# Editing a minibinder against TdcF

The target is the bacterial protein TdcF: MMKKDIIYTTGAPAPGGALSQAVKAGETIYLAGQVGFDPHTMQVVSTDFDEQARQAFKNLLSVAEAAGGSDRDIVKLNAYLTDVNMFPRFNAIMSEYFSPPYPARATLGIAALPQGAVIEIEAIMVL

The starting binder is: SNPGDSPEERKLKKKQREILKKIYMKLLAIFLKLVKMIQKLEAKENKTKKTLKKIAELKAKRKIVFAMFETVEAMIKALQ

The predicted pose of the binder on its target:
């Protein structure tokens, strides 16, 4: 029977519902979606796309570190943007947090995210 | 965990971690409730002085609860 290990850290926003920040099953770690929330307030850090994207990456990587890994262990990343025209800025900011070889990636334009969020990212990590 | 721990020391650390995890979960519930209360009050269009004072009180409590979060997390890590 596959064991689910729950990952938690105060370095990322607390789970606000029926979810975990990450779940480890075997060698695979499923990182929950992260928006640009300040962990202290549970609100977006600003209305600015760049600031929210940077915070979303900081939150995701804080959880990855708590799970025992880093950006180099992330094999898949999905990004959801409320304005797909922000893709070039998203891509530039992602390169600030990841080093080659890069994860597999999908980036989608979506209708909305809650509570003022303009970007959400989720990932899969393998140790 | 420390490789030099006796069986009795390991059992005590496990019990202590279990207690701390329960405290963590209670703090999480309190924190999320404070977040929701602040969000509800901030969404009001015309805020009275009483409402603004309540928001400030709740934000102060949220800050204290978050500090307790950090303390409990550090204590769990110290038990390895």
């Amino acid at each position: 029977m596959m064991k689910k290990d729950i990952i938690y850290t105060t370095g990322a926003p607390a789970p606000g519902g029926a979810l975990s920040q990450a779940v480890k099953a075997g060698e695979t770690i499923y990182l929950a979606g992260q928006v640009g929330f300040d962990p202290h307030t549970m609100q977006v850090v600003s209305t600015d796309f760049d600031e929210q994207a940077r915070q979303a990456f900081k939150n995701l990587l804080s959880v990855a570190e708590a799970a025992g890994g880093s950006d180099r262990d992330i094999v898949k990343l999905n990004a959801y943007l409320t304005d797909v025209n922000m893709f070039p800025r998203f891509n530039a900011i992602m390169s600030e947090y990841f080093s080659p070889p890069y994860p597999a990636r999908a980036t989608l334009g979506i209708a909305a995210l809650p509570q003022g969020a303009v970007i959400e990212i989720e990932a899969i990590m393998v140790l | 965990s420390n490789p030099g721990d006796s069986p009795e020391e390991r059992k005590l650390k496990k019990k202590q971690r279990e207690i701390l995890k329960k405290i963590y979960m209670k703090l999480l519930a309190i924190f999320l409730k404070l977040v929701k209360m602040i969000q509800k009050l901030e969404a009001k269009e015309n805020k009275t002085k009483k409402t603004l004072k309540k928001i400030a009180e709740l934000k102060a409590k949220r800050k204290i609860v978050f500090a307790m979060f950090e303390t409990v997390e550090a204590m769990i890590k110290a038990l390895q």

All structures and binding effects here are computational predictions, with no experimental measurements behind them.

## Step 1: M25->F

Following M25->F, the target is predicted to be bound better than by the starting design. Neither side chain keeps a steady hold on the target from this spot in the binder's first helix, so the contacts do not explain the gain. The variant becomes the parent sequence, the best so far and the basis for further edits.

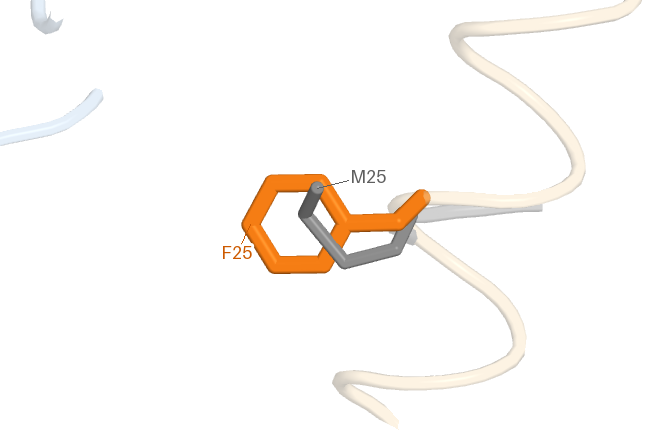
M25->F, with the old side chain gray and the new one orange; target residues, blue in close-ups, are too distant to appear here. Each close-up shows one of several predicted models, with close polar atoms joined by dashes; only those that persist from model to model count as bonds in the text.

## Step 2: R62->H

As long as R62->H is included, the binder is expected to fall far short of the parent sequence. R62, on the second helix, rests against target T41, whereas the histidine variant has no reliable bound position. Perhaps the shorter ring cannot match arginine's reach. R62 stays.

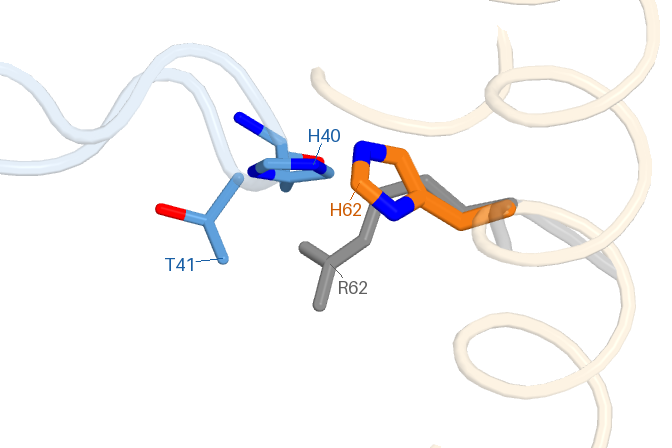
R62->H, overlaid on the parent's pose beside target H40 and T41.

## Step 3: L28->Q and I76->T

The edits under evaluation are L28->Q and I76->T, and the result is a much tighter predicted binder than the parent sequence. Binder L28 only grazes target A14 and P15, while glutamine settles against A14. On the second helix, threonine gives up I76's marginal contact with target Y8. Binder Y24 also gains a hydrogen bond to the backbone of target T10, which suggests better seating along that loop. Both edits carry forward, and neither can be credited alone.

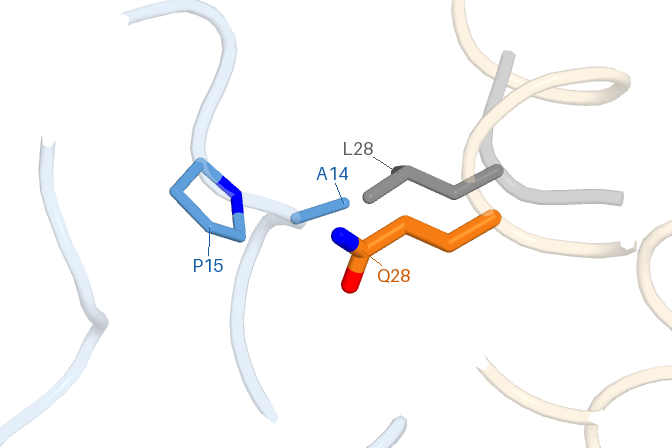
L28->Q beside target A14 and P15.

## Step 4: Q39->F

Should Q39->F be made, predicted recognition of the target remains about the same. The first-helix glutamine brushes target M42 and Q115, and phenylalanine lies more fully against target M42 and Q43. Closer packing here apparently buys little, and Q39 is retained.

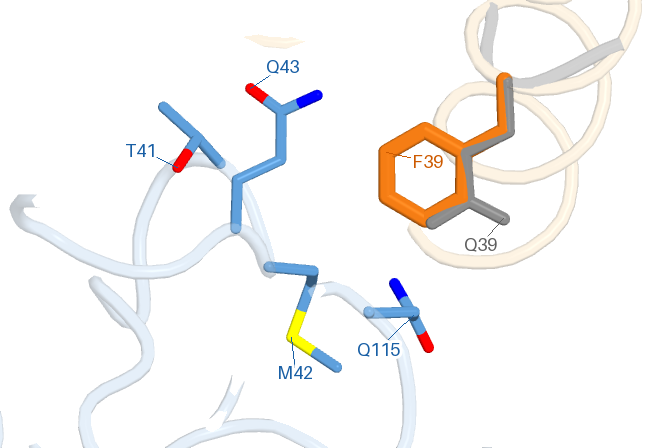
Q39->F with target T41, M42, Q43 and Q115.

## Step 5: Y24->G, L32->I and R62->E

Following Y24->G, L32->I and R62->E, modelled binding is far worse than for the parent sequence. In the parent, Y24 lies against target Y8 and T10 and hydrogen-bonds to the target backbone at T9 and T10. Binder L32 meets target A14 and G16, and binder R62 meets target T41. The variant cannot be placed with confidence. Removing the tyrosine side chain is a plausible cause, but the altered branching at 32 or reversed charge at 62 could contribute. All are discarded.

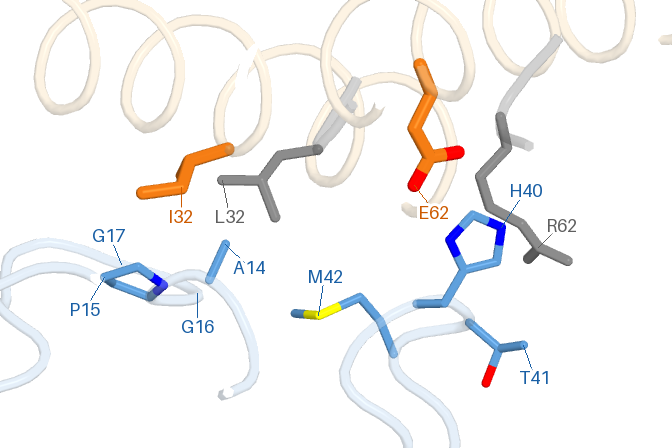
L32->I and R62->E, with target A14 to G17 and H40 to M42.

## Step 6: Q16->I, E18->K and F25->M

With Q16->I, E18->K and F25->M included, the binder is predicted to underperform the parent sequence. Binder positions 16 and 18 have no lasting target contact before or after. F25 by now packs against target I6 and Y8, and methionine keeps only Y8, although binder Q28 picks up target P15. The result agrees with step 1 in favoring phenylalanine, but the other edits may share the blame. None is kept.

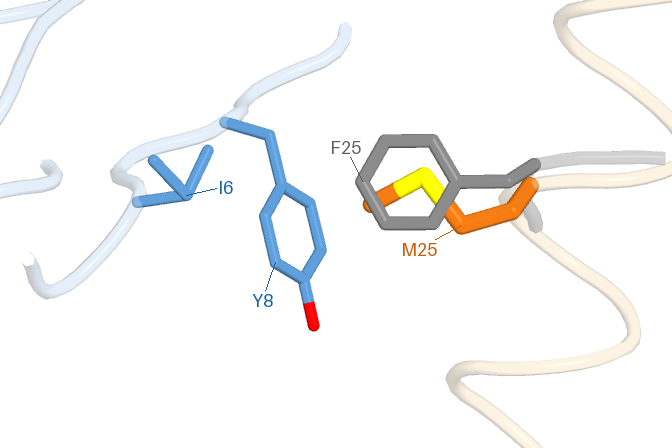
F25->M beside target I6 and Y8.

## Step 7: Q28->Y, Q39->H and R62->L

Here Q28->Y, Q39->H and R62->L are evaluated, and the computed binder is far looser than the parent sequence. In the parent, Q28 sits on target A14, Q39 skims target M42 and Q115, and R62 leans on target T41. No dependable arrangement emerges for the variant, so crowding by tyrosine and the loss of arginine are only candidate explanations. The parent sequence stands.

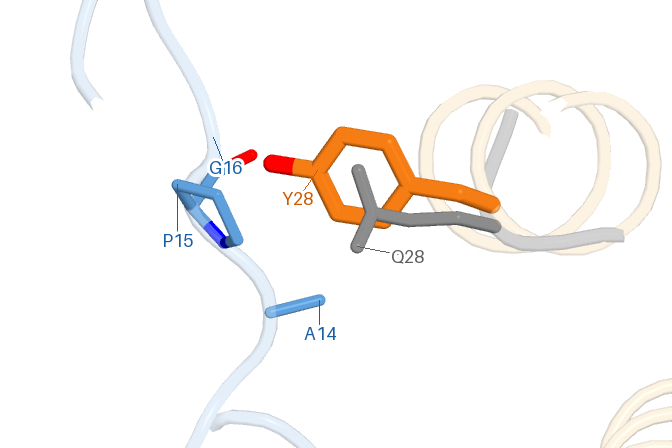
Q28->Y, overlaid on the parent's pose near target A14, P15 and G16.

## Step 8: E45->P

Should E45->P be made, recognition is expected to continue essentially unaltered. This position lies in a binder loop, where neither residue steadily engages the target. Loops generally accommodate proline more readily than helices do, which may explain the tolerance. The edit is not adopted.

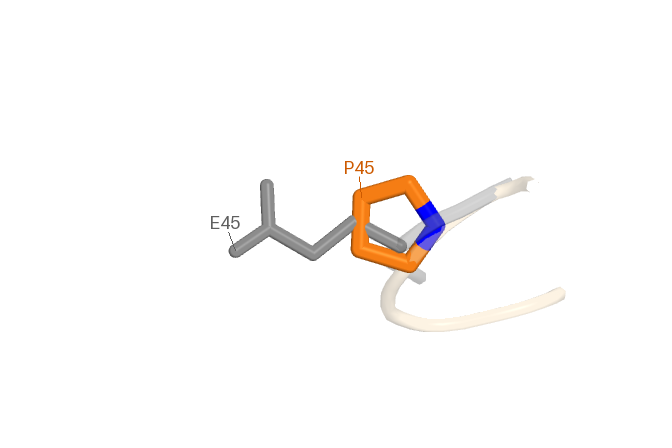
E45->P, with no target residue near enough to draw.

## Step 9: V35->L

Following V35->L, the target is predicted to be bound far more weakly than by the parent sequence. V35, on the first helix, fits against target M42, and leucine reaches target T41 as well. Elsewhere, binder E73 gains contact with target T9, but binder E42 loses its hydrogen bond to target Q43. The extra bulk may nudge the helix out of position, so touching more of the target need not mean fitting it better. V35 stays.

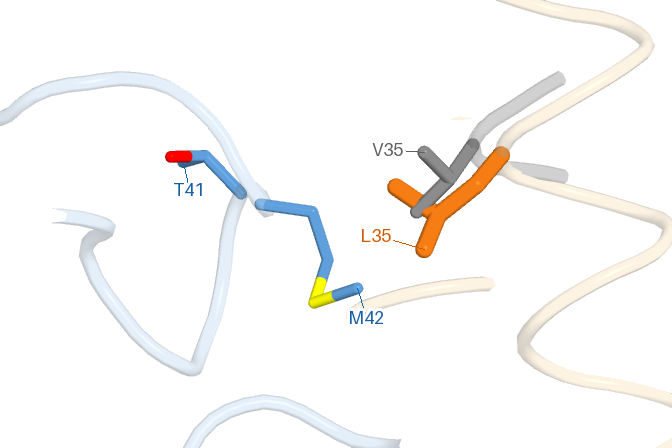
V35->L beside target T41 and M42.

## Step 10: K21->Q, F69->M and E70->Q

As long as K21->Q, F69->M and E70->Q are included, the design is expected to outbind the parent sequence. The partners stay the same: binder position 21 meets target Y8, and positions 69 and 70 on the second helix meet target T10. Binder E73 adds packing against target T9, while binder Y24 loses its hydrogen bond to that residue's backbone. Neutral amides and a flexible methionine may suit this uncharged stretch better, though their effects cannot be separated. All three enter the parent sequence.

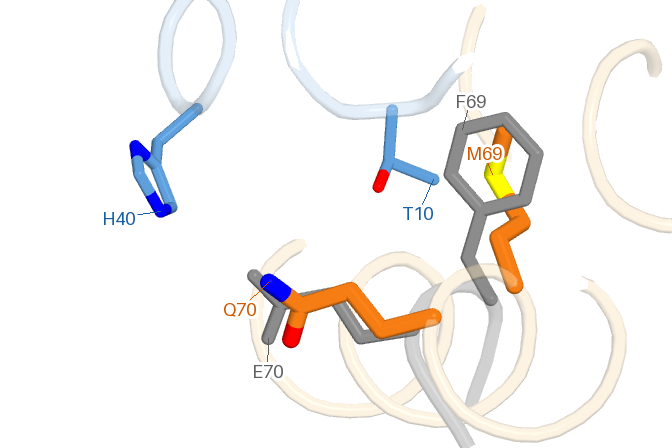
E70->Q and F69->M with target T10 and H40.

## Step 11: F66->L

The edit being evaluated is F66->L, and it gives a looser predicted binder than the parent sequence. From the second helix, F66 spans target T10, P39 and H40, bridging separate loops. Leucine keeps T10 and H40 but misses P39. Binder L32 gains contact with target G16, while binder E73 stops packing against target T10. Hydrophobic character without the ring's breadth seems insufficient, and F66 is retained.

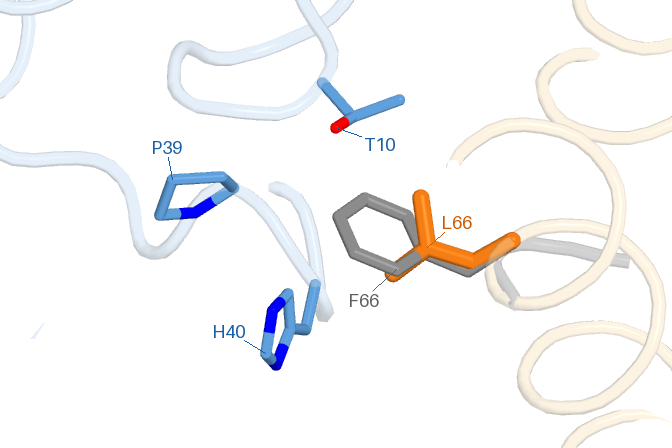
F66->L among target T10, P39 and H40.

## Step 12: F25->R

Should F25->R be made, modelled recognition deteriorates sharply. Binder F25 lies against target Y8, whereas arginine finds no stable partner. The binder also loses Y24's hydrogen bond to the target T10 backbone, E73's packing on that same threonine, and R62's contact with target T41. A flexible, charged chain is probably a poor substitute for a ring beside the target's tyrosine. The edit is dropped.

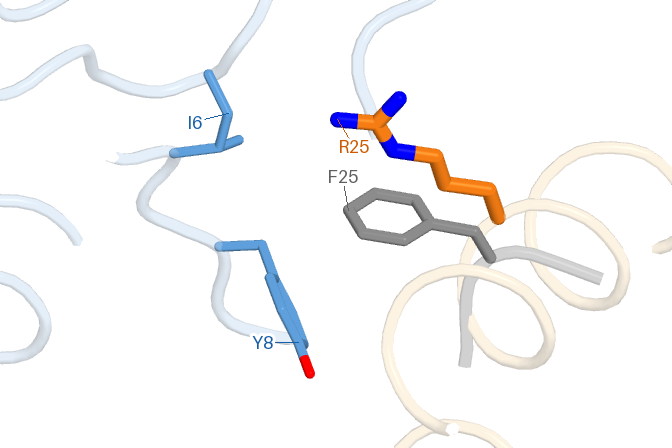
F25->R near target I6 and Y8.

## Step 13: F31->V

Following F31->V, computed binding is far poorer than for the parent sequence. F31 reaches from the first helix to target A14, H40 and M42, and valine holds none of them. It is nonpolar too, but presumably too short to connect these loops. A restored hydrogen bond from binder Y24 to the target T9 backbone and a new contact from binder K63 to target H40 do not compensate. F31 stays.

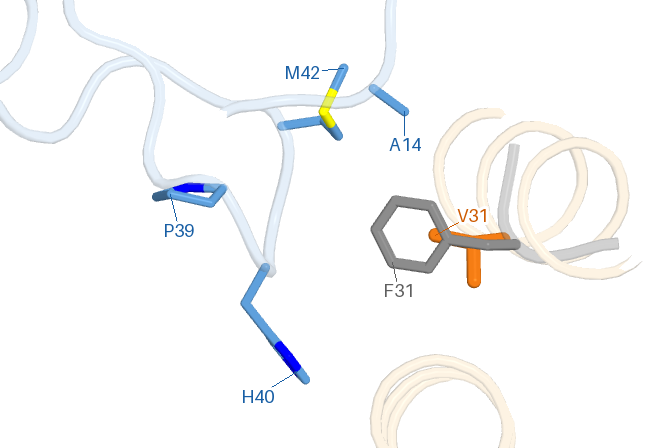
F31->V with target A14, P39, H40 and M42.

## Step 14: F25->H, F31->M and E73->S

With F25->H, F31->M and E73->S included, the binder is predicted to trail the parent sequence by a wide margin. The edits replace the rings that meet target Y8 and target A14, H40 and M42, along with the glutamate that hydrogen-bonds to target T9 and T10. Serine may be too short to reach those threonines, but without a trustworthy model of the complex the cause remains open. None of the edits is kept.

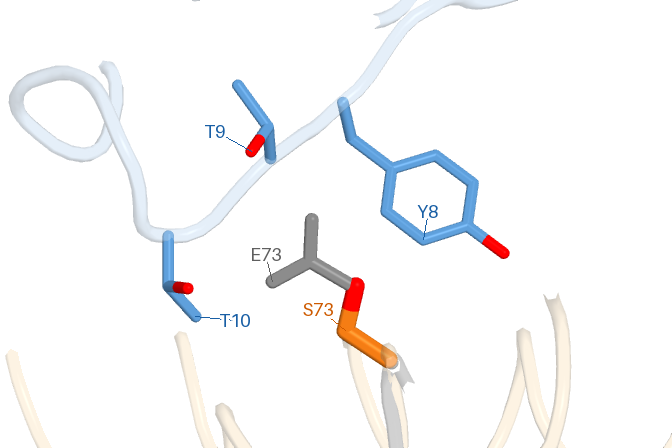
E73->S, overlaid on the parent's pose beside target Y8, T9 and T10.

## Step 15: F66->N

This time F66->N is evaluated, and the modelled binder is much looser than the parent sequence. Asparagine trades the ring's packing across target T10, P39 and H40 for a hydrogen bond to H40. Binder Y24 and E42 lose their hydrogen bonds to the target's T10 backbone and Q43, respectively, and binder R62 leaves target T41. A small polar group apparently cannot replace a broad nonpolar face here, so F66 remains.

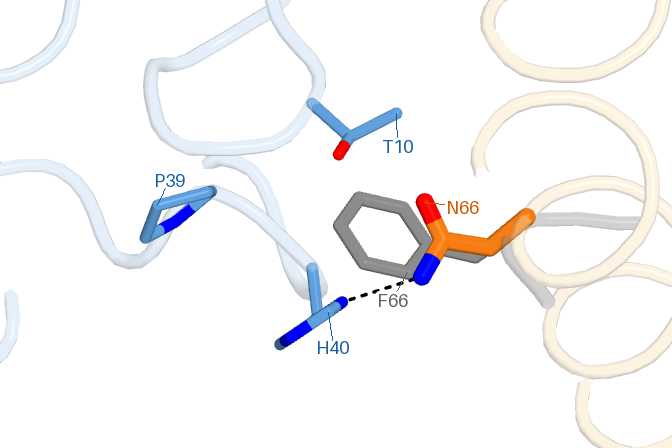
F66->N beside target T10, P39 and H40.

## Step 16: Q28->M and E73->H

Should Q28->M and E73->H be made, recognition is expected to deteriorate greatly. Methionine at binder position 28 keeps target A14 and adds P15. Histidine at 73 touches target Y8 and T9 and hydrogen-bonds to the Y8 backbone, but gives up glutamate's bonds to target T9 and T10. Binder Y24 also loses its bond to the T10 backbone. Disruption of this polar network is the likelier cause, although neither edit is tested alone. Both are rejected.

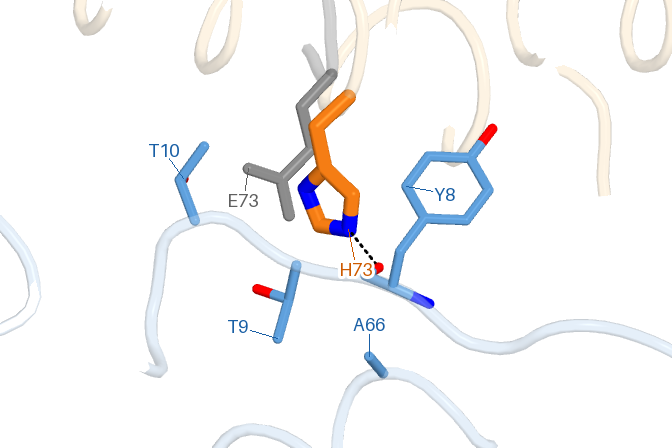
E73->H with target Y8, T9, T10 and A66.

## Step 17: F31->N, L32->V and Q70->H

Following F31->N, L32->V and Q70->H, the target is predicted to be held far less well than by the parent sequence. Where binder F31 covers target A14, H40 and M42, asparagine merely grazes A14. Valine turns L32's packing on target A14 into glancing contact with A14, P15 and G16, while binder position 70 stays against target T10.

Binder F25 gains target I6, but binder E42, R62 and F66 lose target Q43, T41 and P39, respectively. As in step 13, losing the ring at 31 could account for much of this, though here it is not isolated. The parent sequence is unchanged.

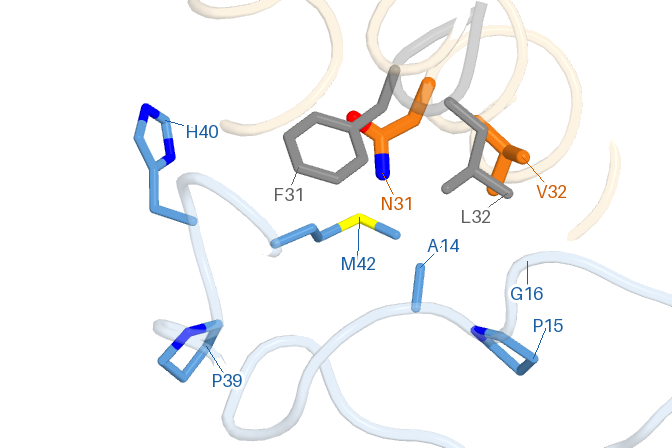
F31->N and L32->V with target A14, P15, G16, P39, H40 and M42.

## Step 18: F66->Q

As long as F66->Q is included, the binder is expected to do far worse than the parent sequence. The ring spanning target T10, P39 and H40 is gone, and the variant cannot be reliably positioned. Glutamine's extra length over asparagine offers no rescue, suggesting again that this site prefers a large nonpolar surface. F66 is kept.

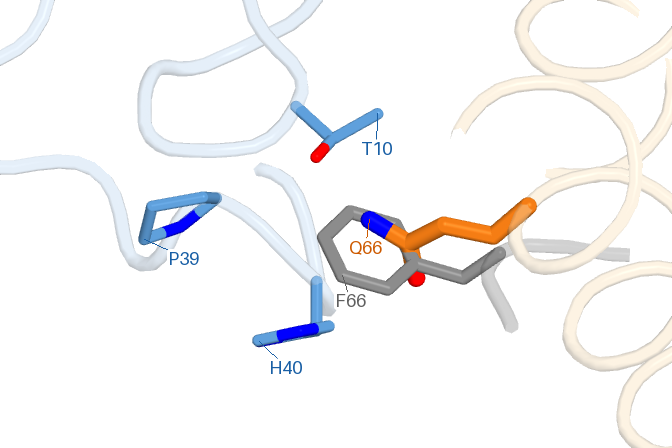
F66->Q near target T10, P39 and H40.

## The best design

The best design comes from step 10 and carries K21->Q, M25->F, L28->Q, F69->M, E70->Q and I76->T. It is predicted to bind far better than the start, with a confidently modelled interface.

Its sequence is: SNPGDSPEERKLKKKQREILQKIYFKLQAIFLKLVKMIQKLEAKENKTKKTLKKIAELKAKRKIVFAMMQTVEAMTKALQ

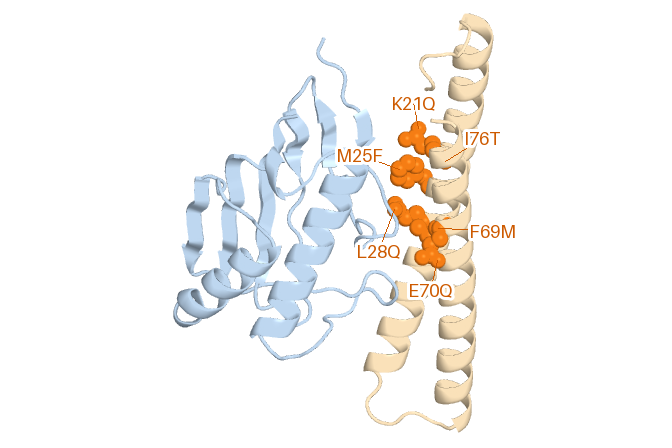
The final complex, with the target pale blue, the binder pale orange and side chains that differ from the start as orange spheres.

## What TdcF wants from a binder

The predictions favor aromatic side chains laid across a site made mostly of loops. The clearest cases are binder F31 against target A14, H40 and M42, binder F66 across target T10, P39 and H40, and binder F25 beside target Y8. At each, phenylalanine beats the smaller, polar or charged alternatives tried.

Around these rings, the favored design hydrogen-bonds through E73 to target T9 and T10, through Y24 to the target T10 backbone, and through E42 to target Q43. It also sets Q21 against target Y8, Q28 and L32 against target A14, and M69 and Q70 against target T10. These choices rest on contacts and combined edits, so their individual worth is less certain.

Near target T41 and M42, the predictions favor a compact valine at binder position 35 and a long arginine at 62. Extra bulk at 39 brings no clear benefit. The changes to avoid are enlarging V35 to leucine, shortening R62 to histidine, and giving up the rings at 25, 31 or 66.